The target is a thioredoxin-like fold domain-containing protein from a Candidatus Verstraetearchaeota archaeon.

Target sequence: MSGNVKKVLIEVLGYPEDYACLTAYMWINEIKELLESDFNVEVETRFKDIREFKELSEAPAILVNGHVVMKGLPSEAGYYYEVIYGFLKKSLSTS

Starting minibinder: GEESEEDPKKALKDFFKFIQRQFRRFFRRFRAFMKQAEDEDDDDDDDDSPSSPTRRRLRKRFYAEFAKMNEESEEIYEKIMAELKKQQ

Folding the sequences together gives this model.
């Protein structure tokens, strides 16, 4: 049986009470269903406290399948969907 | 105390519900724009073409709309958090 739906993990690393980090996680959750439809993938989203990651201190940080795709606040606030879409378009096209 | 002393917690909850709805609508509109722009890029693949000034302007308007929504939302959040700190 061909259950070959690719899975994508999107992690938002940030401080739990920080506006930019909380809203980044909210935005990622709103984008999740769009990305699933765009790429026919299953997306899981998680928020993690960035203090648990010794090598990262710039919040919020967005990881897609373990790869950092964005750190800090974007200069253009609508950037999250476009950045993640572009990353997935490149990374998934190799299949 | 005043009723306003408990309003900041309710205000914070209502705030996140409100911005969630606003940004959900925005991202759906932006995705539709991106999908239409991708279809039109096939007609616009020469190096020196100025064929997308309308598309560039629309994209900038989306970013400006998001930035304005986010700026207004952050200001409201800051006020709510200040009221919460006064009560603690």
């Amino acid at each position: 049986m061909s259950g070959n739906v690719k899975k994508v993990l999107i992690e938002v690393l940030g401080y739990p009470e920080d506006y930019a980090c909380l809203t980044a996680y909210m935005w990622i959750n709103e984008i999740k269903e769009l990305l699933e439809s765009d790429f026919n993938v299953e997306v899981e989203t998680r928020f993690k406290d960035i203090r648990e990651f010794k090598e990262l201190s710039e919040a919020p940080a967005i990881l897609v399948n373990g790869h950092v795709v964005m750190k800090g606040l974007p200069s253009e606030a609508g950037y999250y969907y476009e950045v993640i879409y572009g990353f997935l378009k490149k990374s998934l096209s190799t299949s | 105390g005043e009723e306003s002393e408990e309003d900041p917690k309710k205000a914070l909850k209502d705030f996140f519900k409100f911005i969630q709805r606003q940004f959900r609508r925005f991202f759906r509109r932006f995705r539709a724009f991106m999908k239409q722009a991708e279809d039109e890029d096939d007609d616009d693949d020469d190096d020196d073409s100025p064929s997308s000034p309308t598309r560039r302007r629309l994209r900038k308007r989306f970013y400006a709309e998001f930035a304005k929504m986010n700026e207004e939302s952050e200001e409201i959040y800051e006020k709510i958090m200040a009221e919460l700190k006064k009560q603690q």

Every structure and every effect on binding described here is a computer prediction, not a measurement.

## Trial 1

Changing the binder's Phe15Trp, Arg31Glu, Glu38Ile and Phe66Met together gives a large predicted loss. In the starting design's first helix, Phe15 rests on target Tyr19, while Arg31 and Glu38 form salt bridges with target Asp38 and Lys89. Phe66, in the second helix, lies against target Trp27, Ala77 and Gly78. The variant cannot be placed reliably, so its contacts are unknown. Putting an acid opposite target Asp38 is one plausible cause.

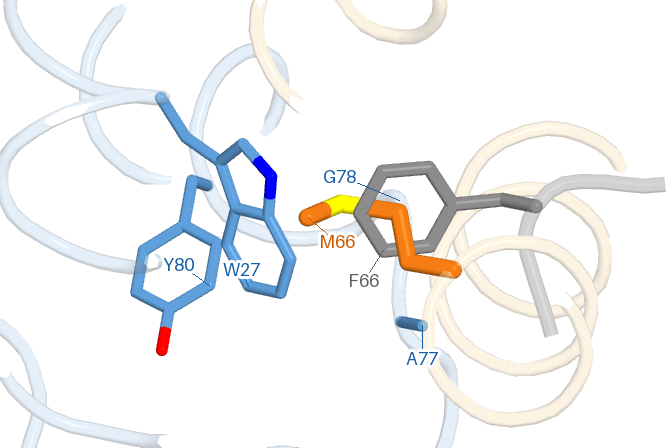
Phe66Met, overlaid on the earlier pose near target Trp27, Ala77 and Gly78, with the old side chain gray, the new one orange and target residues blue. Here and below, any dashes link polar atoms that lie close in one sampled model; the text goes by what most predictions agree on, which may be fewer bonds.

## Trial 2

With Ile19Val, Glu38Tyr, Tyr63Phe and Tyr77Ile, the design ranks far lower than the running best, still the starting design. Binder Ile19 touches target Met26. In the second helix, Tyr63 hydrogen-bonds to target Glu82, and Tyr77 to the backbone of target Glu17. Neither phenylalanine nor isoleucine has a hydroxyl to make those bonds, which may contribute, though no dependable pose confirms it.

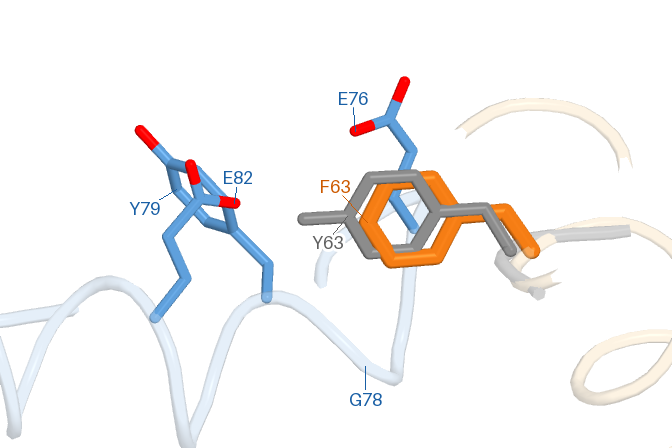
Tyr63Phe beside target Glu76, Gly78, Tyr79 and Glu82.

## Trial 3

Glu38Ser alone is predicted to be harmful. Serine is short and uncharged, so it cannot reproduce the binder glutamate's salt bridge with target Lys89. The new binding arrangement is uncertain, but lost attraction is a reasonable inference, and the two earlier replacements here also remove the charge.

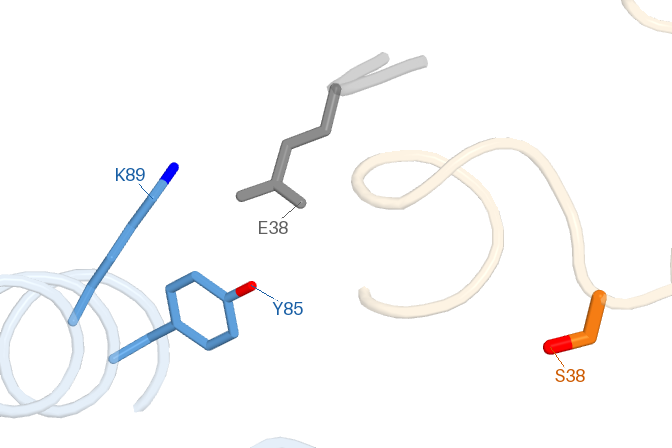
Glu38Ser, overlaid on the earlier pose, with target Tyr85 and Lys89.

## Trial 4

The Phe66Trp variant is expected to be a weaker binder. The original ring fits against target Trp27, Ala77 and Gly78. Alanine and glycine let a ring come close to the backbone, and the larger indole may not fit that space. With no reliable pose, crowding remains a guess.

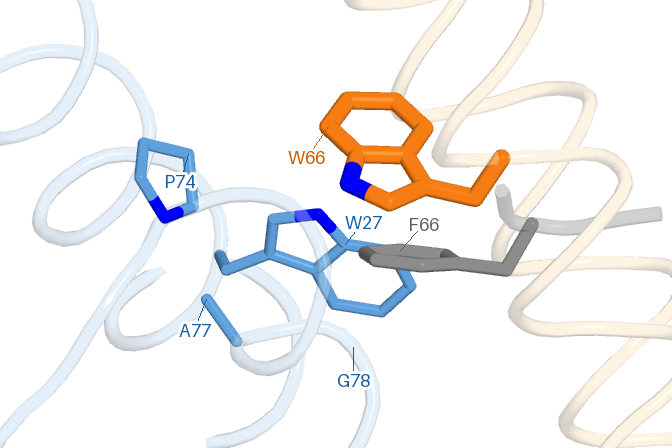
Phe66Trp among target Trp27, Pro74, Ala77 and Gly78.

## Trial 5

Next comes Ala67Phe, which ranks lower. This second-helix alanine makes no consistent contact with the target, and the variant has no settled position, so contacts do not explain the result. A bulky ring might obstruct the target's approach or disturb the binder's own packing.

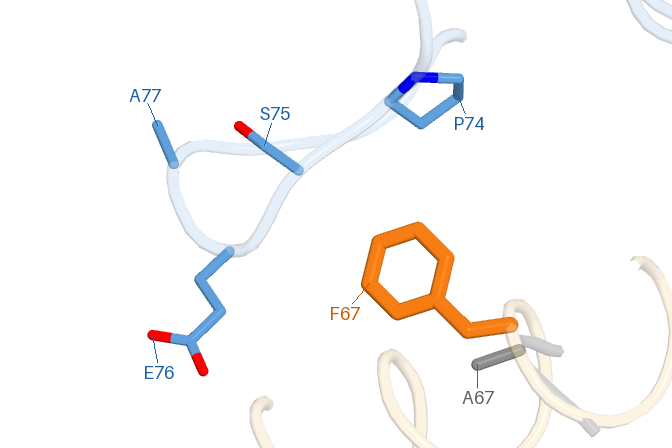
Ala67Phe near target Pro74, Ser75, Glu76 and Ala77.

## Trial 6

With Lys35Glu, predicted binding is weaker. Binder Lys35 sits one helical turn from Arg31, and both pair with target Asp38. Although the variant's placement is unresolved, reversing the charge would be expected to replace attraction with repulsion.

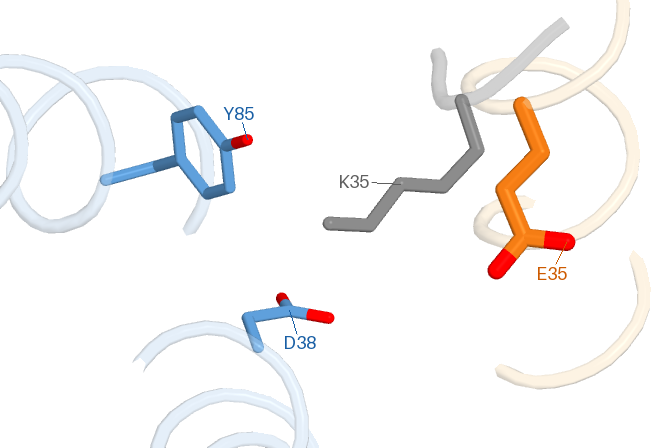
Lys35Glu with target Asp38 and Tyr85.

## Trial 7

Phe15Gln, Phe16Asp, Phe30Ile and Glu38Val together produce a large predicted loss. The three first-helix rings cover separate parts of the target: Phe15 meets Tyr19, Phe16 meets Leu22 and Met26, and Phe30 meets Tyr81 and Glu82. Two become polar, the third shrinks, and the charge at binder position 38 disappears. Poorer nonpolar packing probably contributes, but no trustworthy complex emerges to show it.

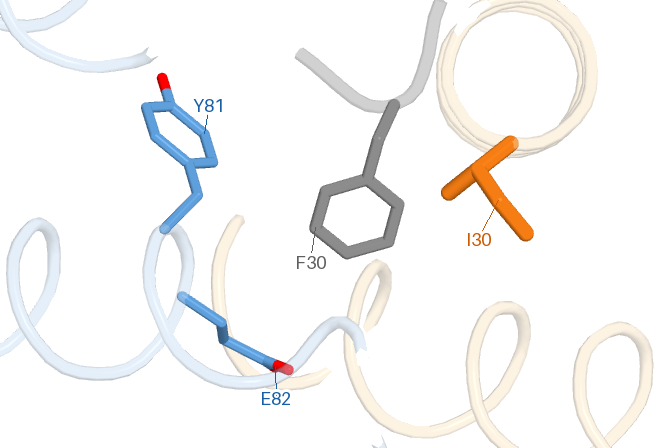
Phe30Ile, overlaid on the earlier pose, against target Tyr81 and Glu82.

## Trial 8

The combination of Phe30Ala, Arg31Tyr, Arg59Leu and Ser73Ala ranks far lower. Binder Arg31 and the second helix's Arg59 pair with target Asp38 and Glu82, respectively, while Ser73 only grazes target Tyr19. The changes remove both positive charges and the ring that lies on target Tyr81. Any of these could explain why the variant finds no clear way to dock.

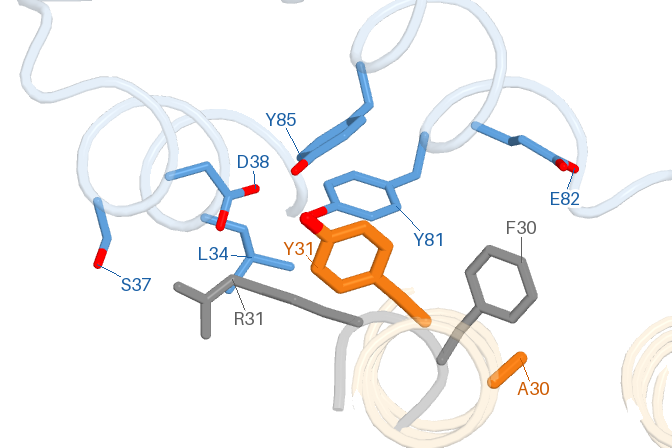
Arg31Tyr and Phe30Ala, overlaid on the earlier pose, near target Leu34, Asp38, Tyr81 and Glu82.

## Trial 9

After Gln20Asn, Phe23Leu, Glu74Gln and Tyr77Asn, predicted binding is much weaker. In the running best, binder Gln20 hydrogen-bonds to target Glu30, Phe23 leans on target Trp27, and Glu74 and Tyr77 both touch target Tyr19. Asparagine may be too short at position 20 or 77, but without a usable pose these seemingly conservative and drastic changes cannot be told apart.

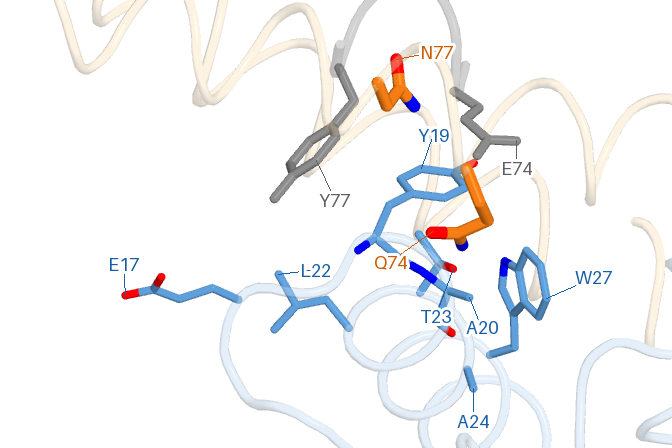
Tyr77Asn and Glu74Gln, overlaid on the earlier pose, near target Glu17, Tyr19 and Leu22.

## Trial 10

Phe66Glu by itself brings a large predicted loss, and the variant's placement is uncertain. A carboxylate is costly to take out of water, and the nonpolar patch at target Trp27, Ala77 and Gly78 offers it no positive partner. Together with the smaller loss for tryptophan, this suggests that the site needs both nonpolar character and a particular shape.

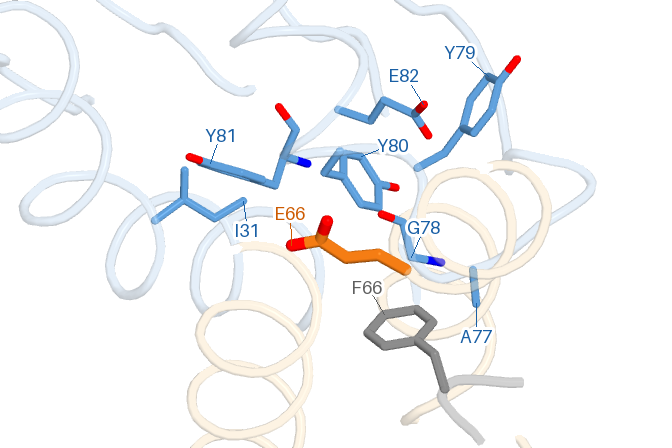
Phe66Glu, overlaid on the earlier pose, near target Ile31, Ala77, Gly78 and Tyr81.

## Trial 11

A design carrying Phe16Arg, Phe30Ala, Arg31Lys and Glu74Val is expected to be a far weaker binder. It puts a charge where Phe16 covers target Leu22 and Met26, and again removes the ring on target Tyr81. Lysine keeps a positive charge for target Asp38, while valine shortens a side chain touching target Tyr19. Losing two rings is a plausible cause, though the new contacts cannot be read.

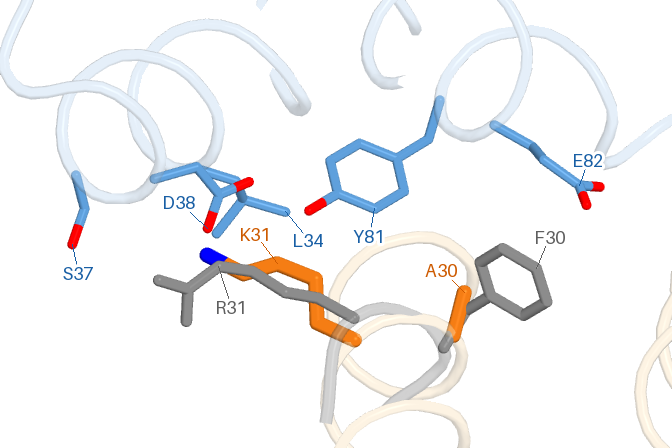
Arg31Lys and Phe30Ala, overlaid on the earlier pose, with target Leu34, Asp38, Tyr81 and Glu82.

## Trial 12

Phe15Tyr, Phe16Lys, Phe66Tyr and Asn70Gly are predicted to be very harmful as a group. Binder Asn70, in the second helix, hydrogen-bonds to target Tyr19 and touches target Trp27. Glycine removes that side chain and tends to destabilize helices, while the other changes add polar groups to three packing positions. No convincing pose results, and the individual effects stay unknown.

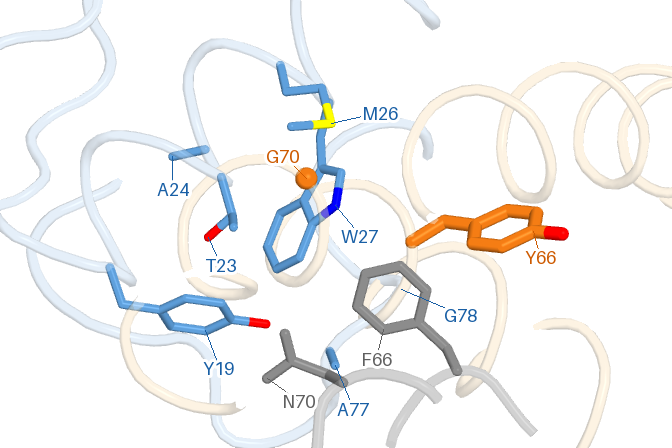
Phe66Tyr and Asn70Gly, overlaid on the earlier pose, near target Tyr19, Trp27, Ala77 and Gly78.

## Trial 13

With Gln20His, Ser73Trp, Glu74Tyr and Tyr77Ile, the design ranks far lower. Two large rings arrive beside target Tyr19 and may crowd it. The binder also gives up the tyrosine that bonds to target Glu17 and the glutamine that bonds to target Glu30. These explanations are tentative, since the variant's position is poorly defined.

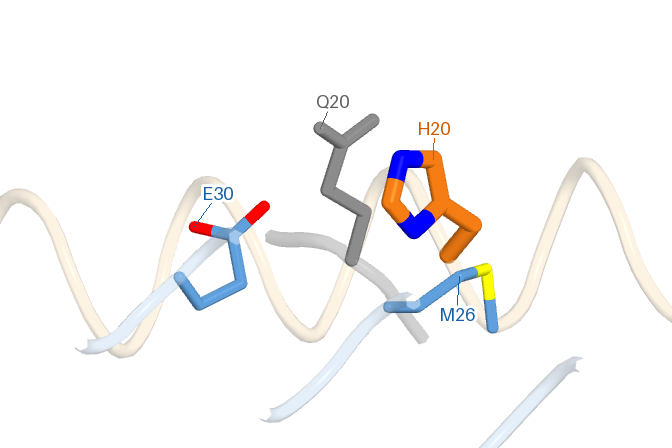
Gln20His beside target Met26 and Glu30.

## Trial 14

Phe23Ile, Phe27Leu, Asn70Asp and Glu74His together give a large predicted gain, and this design becomes the running best.

In the first helix, Phe23 touches only target Trp27, whereas Ile23 also meets target Met26 and Glu30. Phe27 touches target Trp27 and Ile31, and Leu27 extends this to target Glu30, Leu34 and Tyr81. Smaller, branched side chains may let the helix settle more snugly. Consistent with that, binder Phe26 now reaches target Trp27 and binder Arg31 gains a hydrogen bond to target Tyr81, although binder Gln20 stops touching target Met26.

In the second helix, Asp70 keeps the hydrogen bonds to target Tyr19 but leaves target Trp27, and His74 rests on target Tyr19 as the glutamate did. The first-helix repacking is the most visible difference, but no single change can be given the credit.

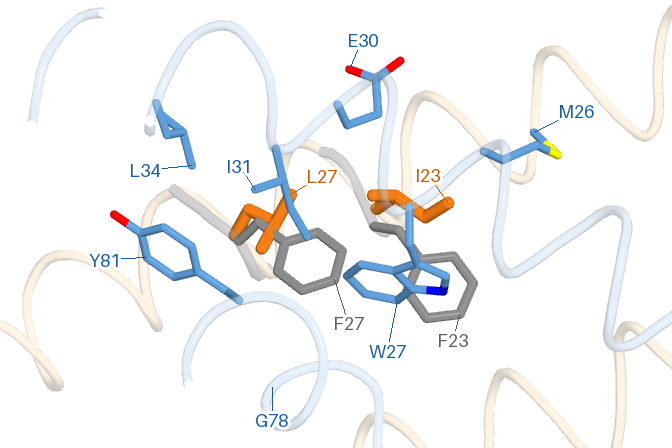
Phe27Leu and Phe23Ile against target Met26, Trp27, Glu30, Ile31, Leu34 and Tyr81.

## Trial 15

His74Trp, made on the new running best, makes predicted binding much weaker. Binder His74 lies against target Tyr19, which binder Phe15, Asp70 and Tyr77 also contact. The indole may be too large for this busy spot, though there is no firm pose in which to see a clash.

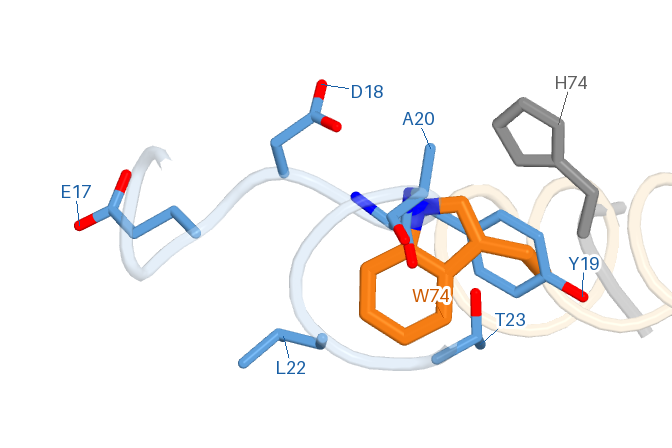
His74Trp, overlaid on the earlier pose, near target Glu17, Asp18, Tyr19 and Ala20.

## Trial 16

Combining Phe16Leu, Gln20Ala, Glu38Ser and His74Gln leads to a large predicted loss. In the running best, these binder residues respectively touch target Met26, hydrogen-bond to target Glu30, bond to target Tyr85 and Lys89, and rest on target Tyr19. The variant's contacts are undetermined. Glu38Ser is unfavorable alone in the starting design and may contribute here, as may losing the bond to target Glu30.

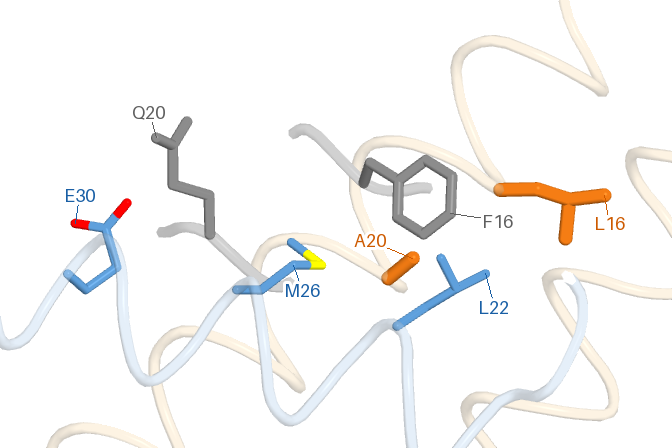
Gln20Ala and Phe16Leu, overlaid on the earlier pose, with target Leu22, Met26 and Glu30.

## Trial 17

The variant with Arg24Met, Leu27Val, Tyr63Glu and Phe66Ile ranks far lower and has no dependable placement. Methionine cannot keep binder Arg24's salt bridge to target Glu30, and valine may fall short of the surface Leu27 covers around target Ile31 and Leu34. Glutamate at position 63 would face target Glu76 and Glu82, while position 66 loses its ring on target Trp27. Each is a possible cause.

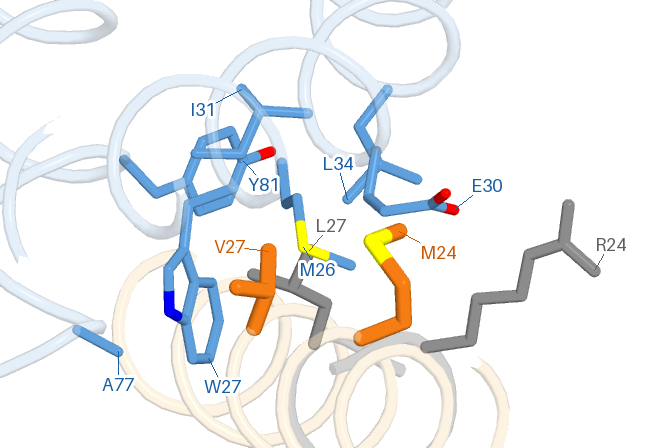
Leu27Val and Arg24Met, overlaid on the earlier pose, near target Trp27, Glu30, Ile31 and Leu34.

## Trial 18

Phe33Ala is predicted to be helpful and is carried forward. Neither side chain at this first-helix position contacts the target consistently. Nearby, binder Met34 loses contact with target Tyr81 and Tyr85, and binder Lys35 loses its salt bridge to target Asp38. The contacts do not explain the gain, which may come indirectly from the binder's own packing. They do suggest that the loss with Lys35Glu reflects repulsion more than a missing bridge.

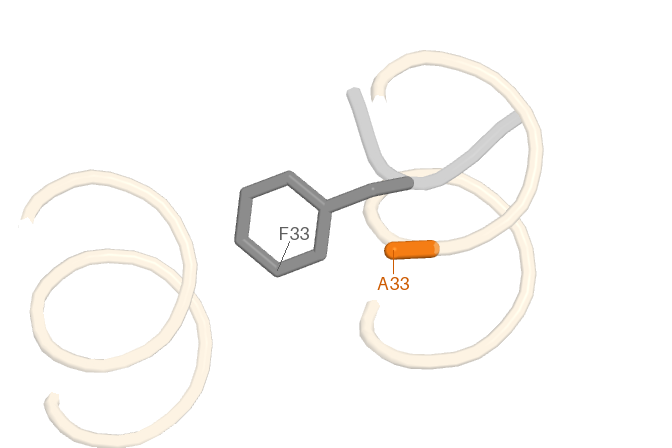
Phe33Ala, with no target residue close enough to be drawn.

## What the predictions favor

The best design overall carries Phe23Ile, Phe27Leu, Phe33Ala, Asn70Asp and Glu74His. It ranks far higher than the starting design, and its interface is predicted with confidence.

Final sequence: GEESEEDPKKALKDFFKFIQRQIRRFLRRFRAAMKQAEDEDDDDDDDDSPSSPTRRRLRKRFYAEFAKMDEESHEIYEKIMAELKKQQ

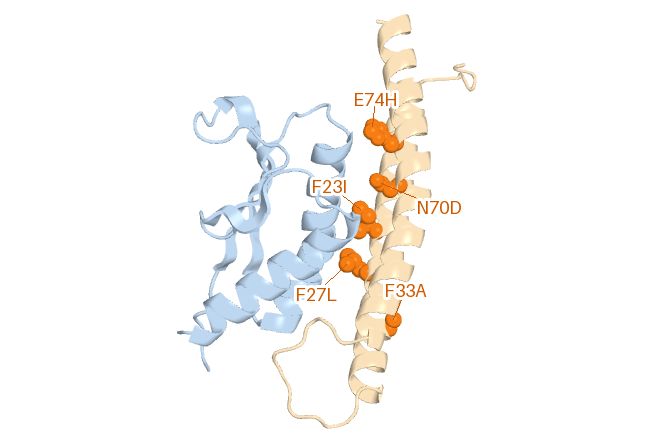
The final complex, with the target pale blue, the binder pale orange and side chains that differ from the start as orange spheres.

The predictions favor a well-fitted nonpolar center around target Met26, Trp27, Ile31, Leu34 and Tyr81. The binder supplies branched side chains at positions 19, 23 and 27, and phenylalanines at 16, 26, 30 and 66. At one end, target Tyr19 is surrounded by binder Phe15, His74, Tyr77 and the hydrogen-bonding Asp70.

The target's acids are met by positive charges and hydrogen-bond donors: binder Gln20 and Arg24 for target Glu30, Arg31 for target Asp38, and Arg59 and Tyr63 for target Glu82. Most of these preferences rest on modelled contacts and grouped changes, so they are less certain than those tested singly.

The single changes argue against tryptophan at binder positions 66 and 74, phenylalanine at 67, and glutamate at 35 or 66, and they favor alanine over phenylalanine at 33. Glutamate is preferred to serine at 38 in the starting design, although its salt bridge is not among the final contacts. Throughout, the predictions favor close fit and compatible charge over added bulk.